# A nanobody on the helices of a pentatricopeptide repeat

The surface covered by this nanobody lay in the C-terminal half of a pentatricopeptide repeat sequence from Cannabaceae. It was largely helical, with leucine, valine, methionine and aromatic side chains bordered by polar and charged ones. All structures and effects on binding described here were calculated, and none was measured.

Target sequence: MLQECRQIDQALLIFDQTKGLKCEPDLITYNIVLDILGRVGHVVKMLHEFSSMKEAGISPEVISYNTLLNSLKKEMLRNH

Starting nanobody: QVQLVESGGGLVQAGGSLRLSCAASGRTISTYIVAWFRQAPGKEREFVAAVLPGDLTLYADSVKGRFTISRDNAKNTVFLQMNSLKPEDTAVYYCAAMRESSYLSGPRILVYWGQGTQVTVSS

Folding the sequences together gives this model.
Amino acid sequence: MLQECRQIDQALLIFDQTKGLKCEPDLITYNIVLDILGRVGHVVKMLHEFSSMKEAGISPEVISYNTLLNSLKKEMLRNH
Amino acid sequence: QVQLVESGGGLVQAGGSLRLSCAASGRTISTYIVAWFRQAPGKEREFVAAVLPGDLTLYADSVKGRFTISRDNAKNTVFLQMNSLKPEDTAVYYCAAMRESSYLSGPRILVYWGQGTQVTVSS
């Protein structure tokens, strides 16, 4: 659990650093990041990454939309 | 704090249409994730549709092509246009709004729920 959370944080940091170098991530990289964010329930950051994909002209796949939808449902129902 | 009030529910024949409204007060919800959920008797509350910042929309498979969610920021209101209604759509429809908290303590995600509006679709 704690080691998996640490590895997830490192992957997200590397992804953010990649964007800071003015290198646009490709579809595969976005899908990996979206999957990671969905596992941890980071819905707000998932929204930011979907916006980045649209601005970069990268169309999200059906799997990426389903991941976002599942994360959204879980977060909105969490304390219901 | 945010208060959400749903309206526009009622009784309608199968094949008909209804338009639900979710009016927000207390805060502007233009940057919130806003979603409709529904709950039929004896069932769990289920997702229907959501509108995200930047007007991205998401739909449950069971309503895709029949329902349209939209946001009117000038009215601080979110709508659900429901077309081609089926008896299976009968439920109480709830509006929910979600945002990230700016506070350092407490929950990072804040969710506000309305009290619901009844939709009944007769055959």
């Amino acid at each position: 659990m704690l080691q998996e959370c640490r590895q997830i944080d490192q992957a997200l940091l590397i992804f953010d650093q990649t964007k800071g170098l003015k290198c646009e991530p490709d579809l595969i990289t976005y899908n990996i990041v979206l999957d990671i964010l969905g596992r941890v329930g980071h819905v707000v950051k998932m929204l930011h990454e979907f916006s980045s994909m649209k601005e970069a002209g990268i169309s999200p796949e059906v799997i990426s939309y389903n991941t976002l939808l599942n994360s959204l449902k879980k977060e909105m129902l969490r304390n219901h | 704090q945010v208060q959400l009030v749903e309206s526009g529910g009622g009784l309608v024949q199968a094949g008909g249409s209804l338009r639900l409204s979710c009016a927000a007060s207390g805060r502007t919800i233009s940057t919130y994730i806003v979603a409709w959920f529904r709950q039929a008797p004896g069932k769990e509350r289920e997702f229907v549709a959501a509108v995200l910042p930047g007007d991205l929309t998401l739909y449950a498979d069971s309503v895709k092509g029949r329902f349209t969610i939209s946001r009117d920021n000038a009215k601080n209101t979110v709508f659900l246009q429901m077309n081609s209604l089926k008896p299976e759509d009968t439920a109480v429809y709830y509006c929910a709004a979600m945002r990230e908290s700016s506070y350092l303590s407490g929950p990072r995600i804040l969710v506000y729920w309305g009290q619901g509006t009844q939709v009944t679709v007769s055959s």

Residues are numbered sequentially along each chain, without an antibody numbering scheme. At the outset, the nanobody's CDR2 lay against target L47, F50, Y65, L68 and L69, while its framework residues F37, R45, F47 and W113 covered the stretch from target L69 to H80. Each step mutated the nanobody and was compared with the running best, initially the starting design.

## The CDR loops on the helical face

Step 1 combined L56→F and L58→A in CDR2. L56 had rested on target F50 and Y65, and L58 on target Y65, L68 and L69. Computed binding went down, and the variant had no reliable placement on the target. Alanine probably left the hydrophobic patch under position 58 uncovered, although the phenylalanine may have contributed.

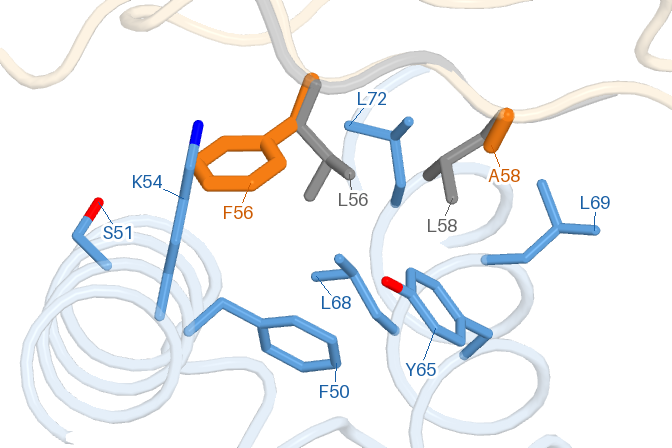
L56→F and L58→A near target F50, Y65, L68 and L69, with old side chains gray, new ones orange and target residues blue. Dashes in these pictures mark polar contacts in a single prediction; a bond that most other predictions lack is treated as absent in the text.

Step 2 made L52→F in CDR2 and M98→T, I109→E and V111→I in CDR3. L52 had touched target L47, M98 target V43 and M76, and V111 target M76, while I109 had only grazed target V44 and E75. Predicted binding was much weaker, with no dependable model of the complex. Reshaping several hydrophobic contacts may have spoiled the fit, and the new glutamate may have repelled target E75.

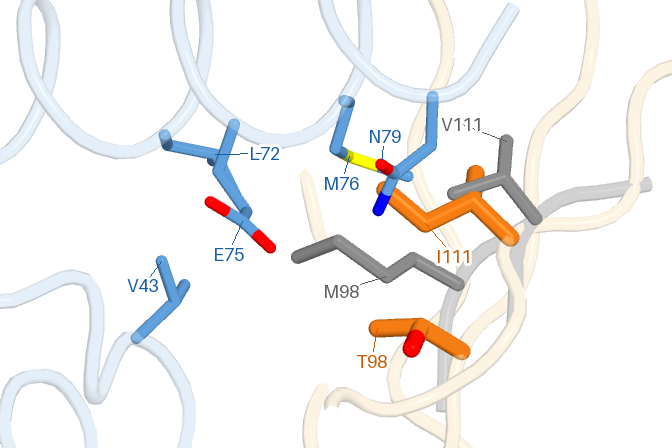
M98→T and V111→I near target V43, L72 and M76.

In step 3, L52→T and L56→Q replaced the leucine on target L47 and the one on target F50 and Y65. The pair was predicted to impair binding. The variant's position was uncertain, but two polar side chains plausibly made poorer partners for this oily surface.

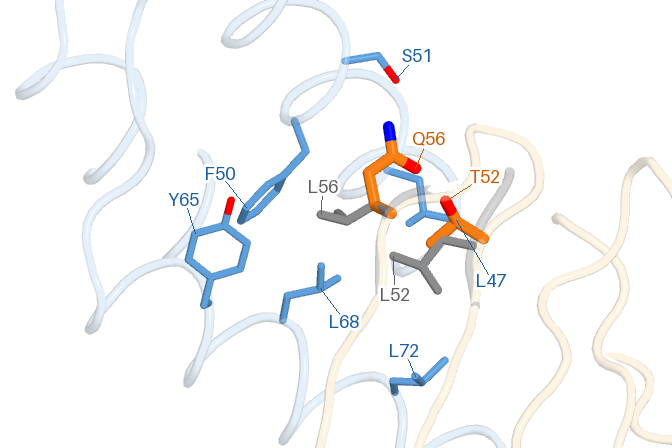
L52→T and L56→Q near target L47, F50 and Y65.

## CDR1 and its neighbours

Step 4 paired I33→F in CDR1 with A96→D in CDR3. I33 had lain against target L47 and L72, and A96 had just reached target M76. Computed binding fell sharply, and no credible arrangement emerged. Burying an aspartate beside methionine would cost it water without supplying a countercharge, though the larger ring at 33 was also a suspect.

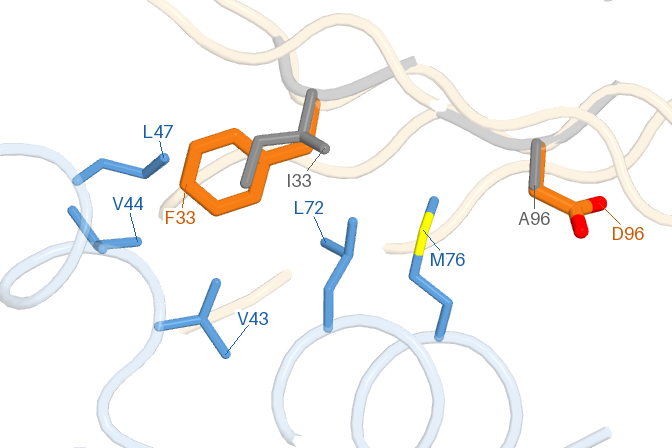
I33→F and A96→D near target L47, L72 and M76.

Step 5 introduced I33→L, at the contact with target L47 and L72, and L58→Y, at the contact with target Y65, L68 and L69. These mutations were expected to hurt greatly. The complex could not be modelled reliably, but tyrosine may have been too bulky for the space that L58 filled.

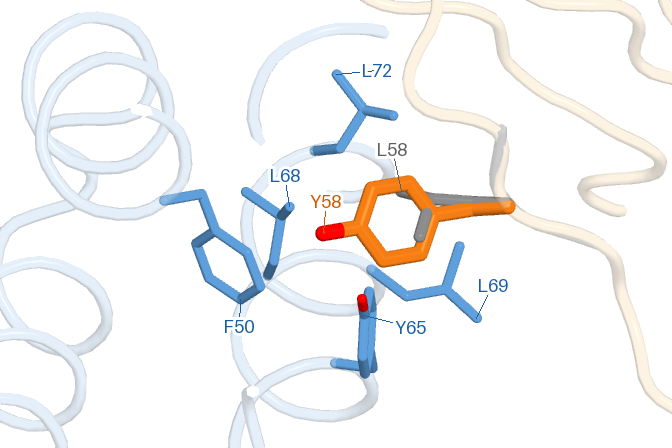
L58→Y near target Y65, L68 and L69.

Step 6 took I33→F together with L56→V, again changing the partners of target L47 and L72 and of target F50 and Y65. Predicted binding was essentially unchanged. F33 met target V44, L47 and H48, V56 met target S51, K54 and E55, and the nanobody's L58 picked up target F50. Contacts seemed to have been traded evenly. Since F33 was tolerated here, A96→D became the likelier cause of the loss in step 4.

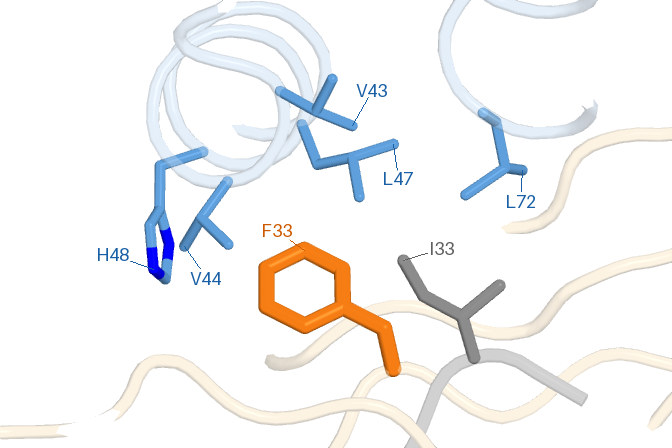
I33→F near target V44, L47, H48 and L72.

Step 7 made P53→A and L56→Y in CDR2. P53 had no lasting contact, whereas L56 lay on target F50 and Y65. Computed binding went up, and this variant became the running best. A53 reached target H48, Y56 lay on target F50 and K54, and the nanobody's I33 gained target V44 and H48, although its R45 lost a hydrogen bond to target H80. Tyrosine probably suited a border between an aromatic ring and a lysine, while removing proline may have let the loop settle.

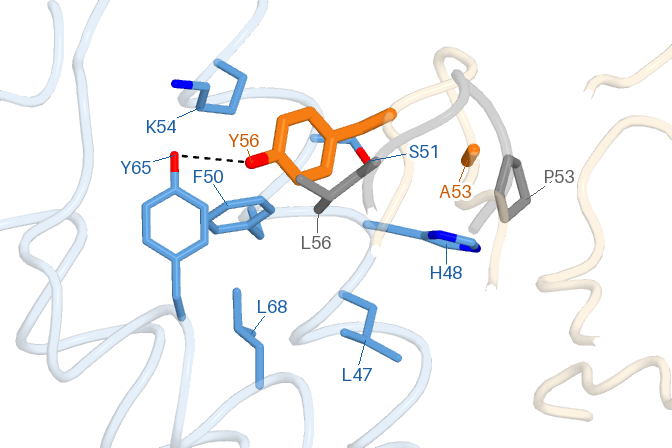
P53→A and L56→Y near target H48, F50 and K54.

## The rim of the site

Step 8 brought R99→L and E100→Q into CDR3. R99 had brushed target V44, while E100 lay against it and hydrogen-bonded to target H42 and the backbone of target K45. Predicted binding was weaker. L99 found no stable partner, and Q100 kept V44 but neither hydrogen bond. The neutral amide was probably a poorer acceptor there than the carboxylate.

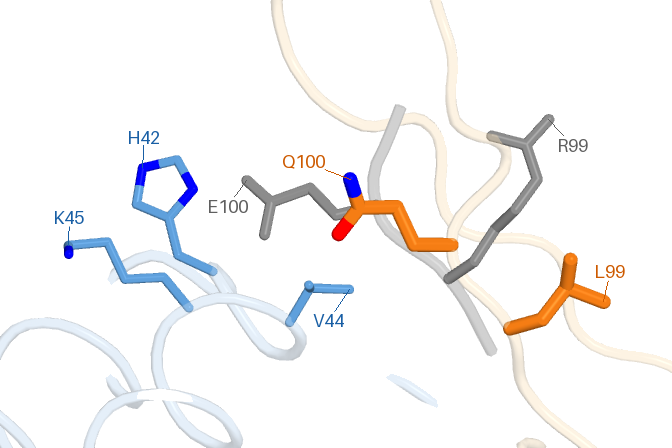
R99→L and E100→Q near target H42, V44 and K45.

Step 9 combined the reversion Y56→L with Y103→E. Y56 had covered target F50 and K54, and Y103 had touched target H42. The combination was predicted to impair binding. L56 retained only target K54, E103 made no lasting contact, and the nanobody's I33 lost target V44 and H48. Both rings had probably supplied useful surface, though their shares could not be separated.

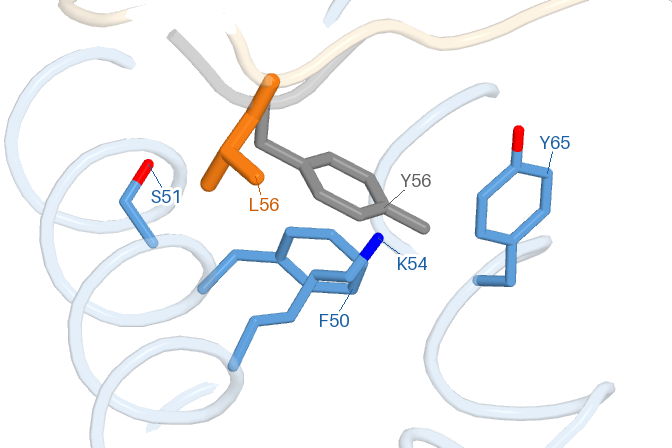
Y56→L near target F50, K54 and Y65.

Step 10 made V34→P in CDR1 and L104→Y in CDR3. V34 had no regular contact with the target, and L104 only skimmed target D9. Computed binding dropped steeply, leaving no trustworthy placement. Lost contacts did not explain this, but proline lacks a backbone NH and may have disturbed the strand leaving CDR1.

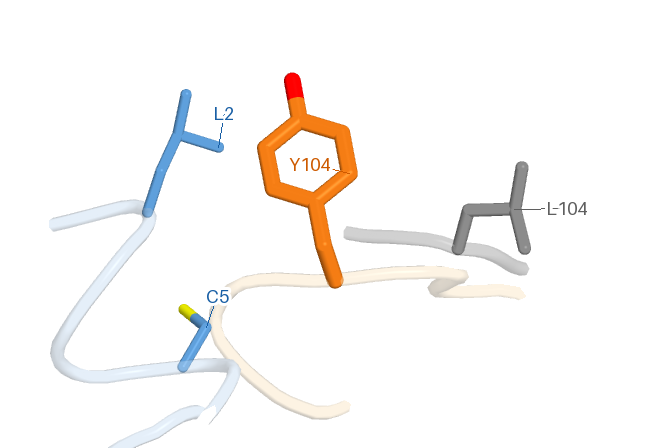
L104→Y near target L2 and C5.

In step 11, I33→V accompanied G54→D. I33 had been lying on target V44, L47 and H48, and G54 had been in faint contact with target E55. Predicted binding was stronger, and both mutations entered the running best. The nanobody's D54 formed a salt bridge with target K54, V33 sat on target L72, and the nanobody's L52 and Y56 gained target F50 and P60, respectively. Charge pairing at the rim and a closer seating of CDR2 were plausible reasons.

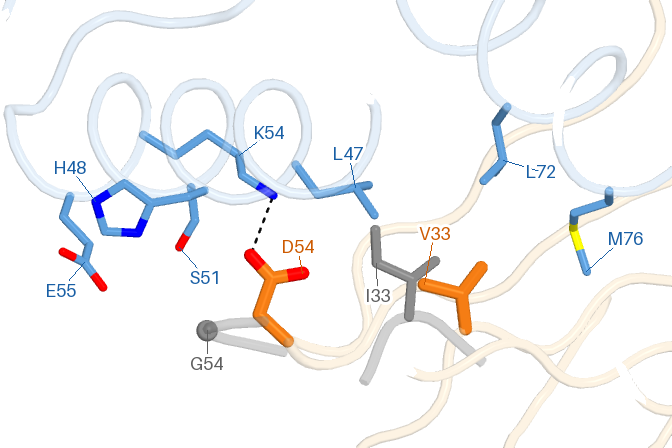
I33→V and G54→D near target L47, K54, E55 and L72.

Step 12 altered CDR3 with R99→D, Y103→H, I109→K and L110→T. In the running best, I109 lay against target V44 and E75, while the other three had no persistent contacts. The set was expected to help, and all four were carried forward. H103 met target H48, D99 and K109 grazed target V44, and T110 stayed clear. The nanobody's R108 gained a salt bridge with target E75, despite also approaching the positive target R78, and its E100 moved from target V44 to L47. The loop had apparently rearranged favorably, with no single mutation shown to be responsible.

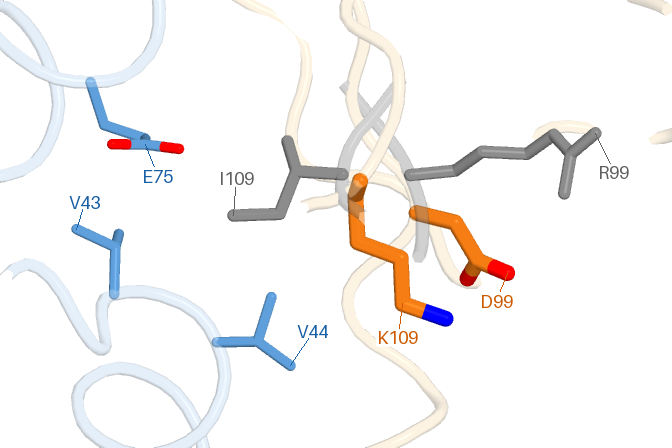
R99→D and I109→K near target V43, V44 and E75.

## The patch around target F50, Y65 and L72

Step 13 combined Y56→M, L58→W, M98→E and K109→I. Y56 had spanned target F50, K54, P60 and Y65, and L58 target Y65, L68 and L69. M98 had lightly touched several residues, including target L47, L72 and M76, and K109 had grazed target V44. Predicted binding was far weaker, and the variant's location was unresolved. Crowding by tryptophan, loss of the tyrosine and a charge amid hydrophobic residues could each have contributed.

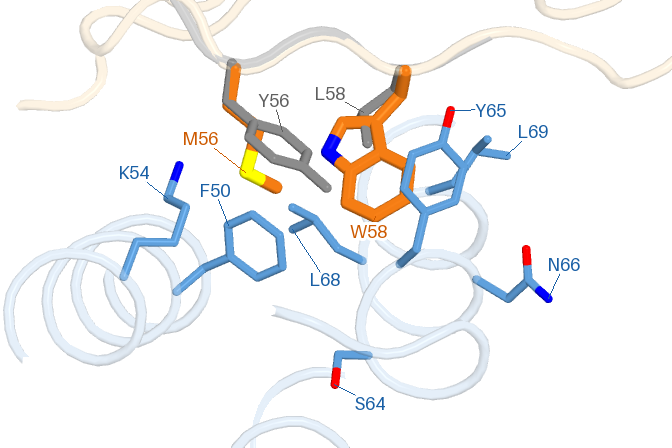
Y56→M and L58→W near target F50, Y65, L68 and L69.

Step 14 made Y56→H and L58→F, replacing the tyrosine on target F50, K54, P60 and Y65 and the leucine on target Y65, L68 and L69. Computed binding went down a long way. F58 kept the leucine's partners, but H56 retained only target Y65, and the nanobody's L52 lost target F50. The smaller histidine probably covered too little, and the ring at 58 may have displaced the loop.

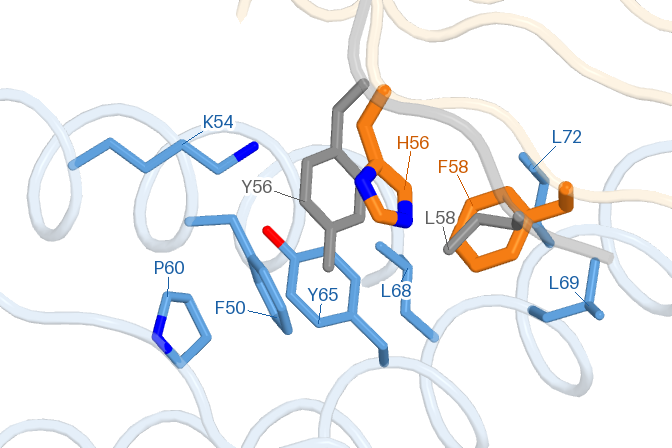
Y56→H and L58→F near target F50, P60, Y65 and L69.

Step 15 added a little bulk through A50→V and S102→T, where A50 had just reached target L72 and S102 target V44. This was predicted to impair binding severely. V50 pressed on target L72 and T102 had no lasting contact, while the nanobody's L52 and Y56 both lost target F50, and Y56 lost target P60 too. Valine may have acted as a wedge, making one contact at the expense of its neighbours.

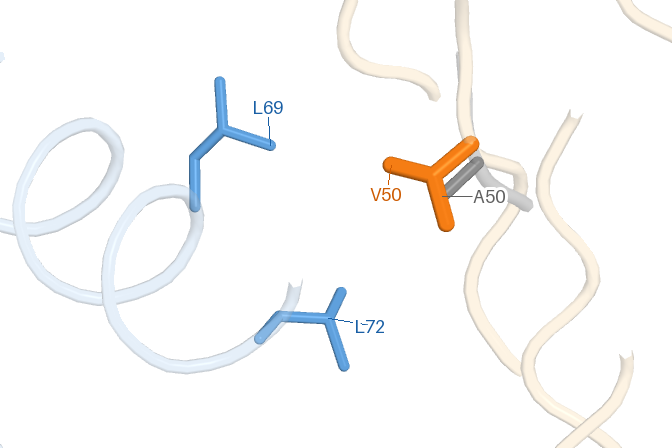
A50→V near target L69 and L72.

Step 16 removed side chains with L52→G and A97→G. L52 had rested on target L47 and F50, and A97 had been at the edge of target M76. Predicted binding was much weaker, with no well-defined complex. Losing the leucine probably opened a cavity, and two glycines may have loosened the backbone.

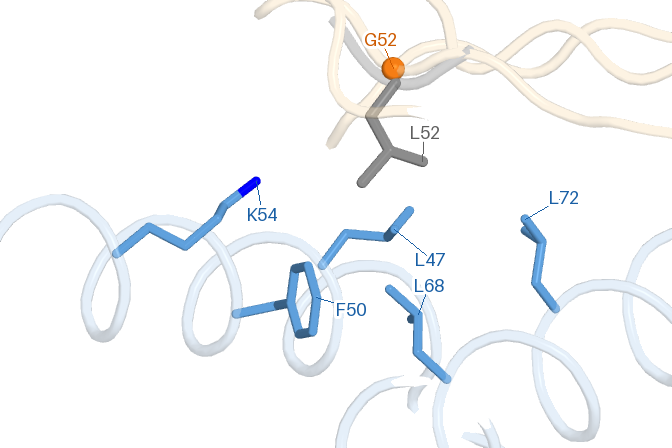
L52→G near target L47 and F50.

## The assembled interface

The best design overall came from step 12 and carried I33→V, P53→A, G54→D, L56→Y, R99→D, Y103→H, I109→K and L110→T. Its predicted binding was far stronger than that of the starting design, and its interface was modelled with confidence.

Final nanobody: QVQLVESGGGLVQAGGSLRLSCAASGRTISTYVVAWFRQAPGKEREFVAAVLADDYTLYADSVKGRFTISRDNAKNTVFLQMNSLKPEDTAVYYCAAMDESSHLSGPRKTVYWGQGTQVTVSS

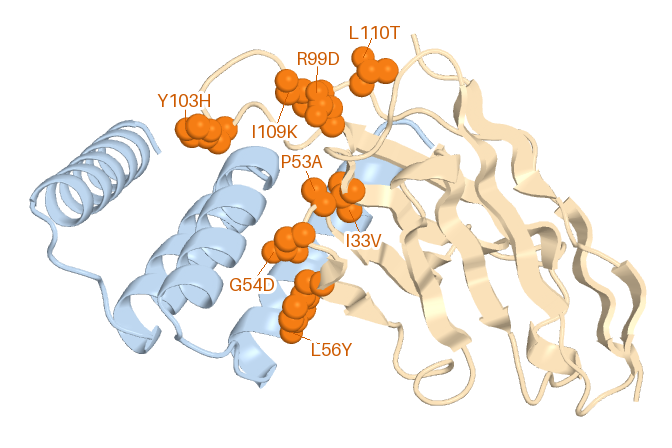
The whole final complex, with the target pale blue, the nanobody pale orange and side chains that differ from the start as orange spheres.

## What this target wants

The predictions favored a closely fitted hydrophobic centre. The nanobody's L52 covered target L47 and F50, its L58 covered target Y65, L68 and L69, and its V33 met target L72. Every variant replacing either leucine had weaker computed binding, though always alongside other mutations. At nanobody position 56, tyrosine was favored, spanning target F50, K54, P60 and Y65. The nanobody's F37, R45, F47 and W113 covered target L69, K73, M76, L77 and H80 between them, but were never varied.

At the rim, the favored design offered complementary charges, with nanobody D54 against target K54 and nanobody R108 against target E75. It also kept E100 and placed H103 on target H48.

The predictions argued against extra bulk at nanobody positions 50 and 58, acidic residues at 96 and 98 beside target M76, proline at 34, and small or polar residues at 52 and 58. Because mutations always came in groups, each of these preferences remains an inference.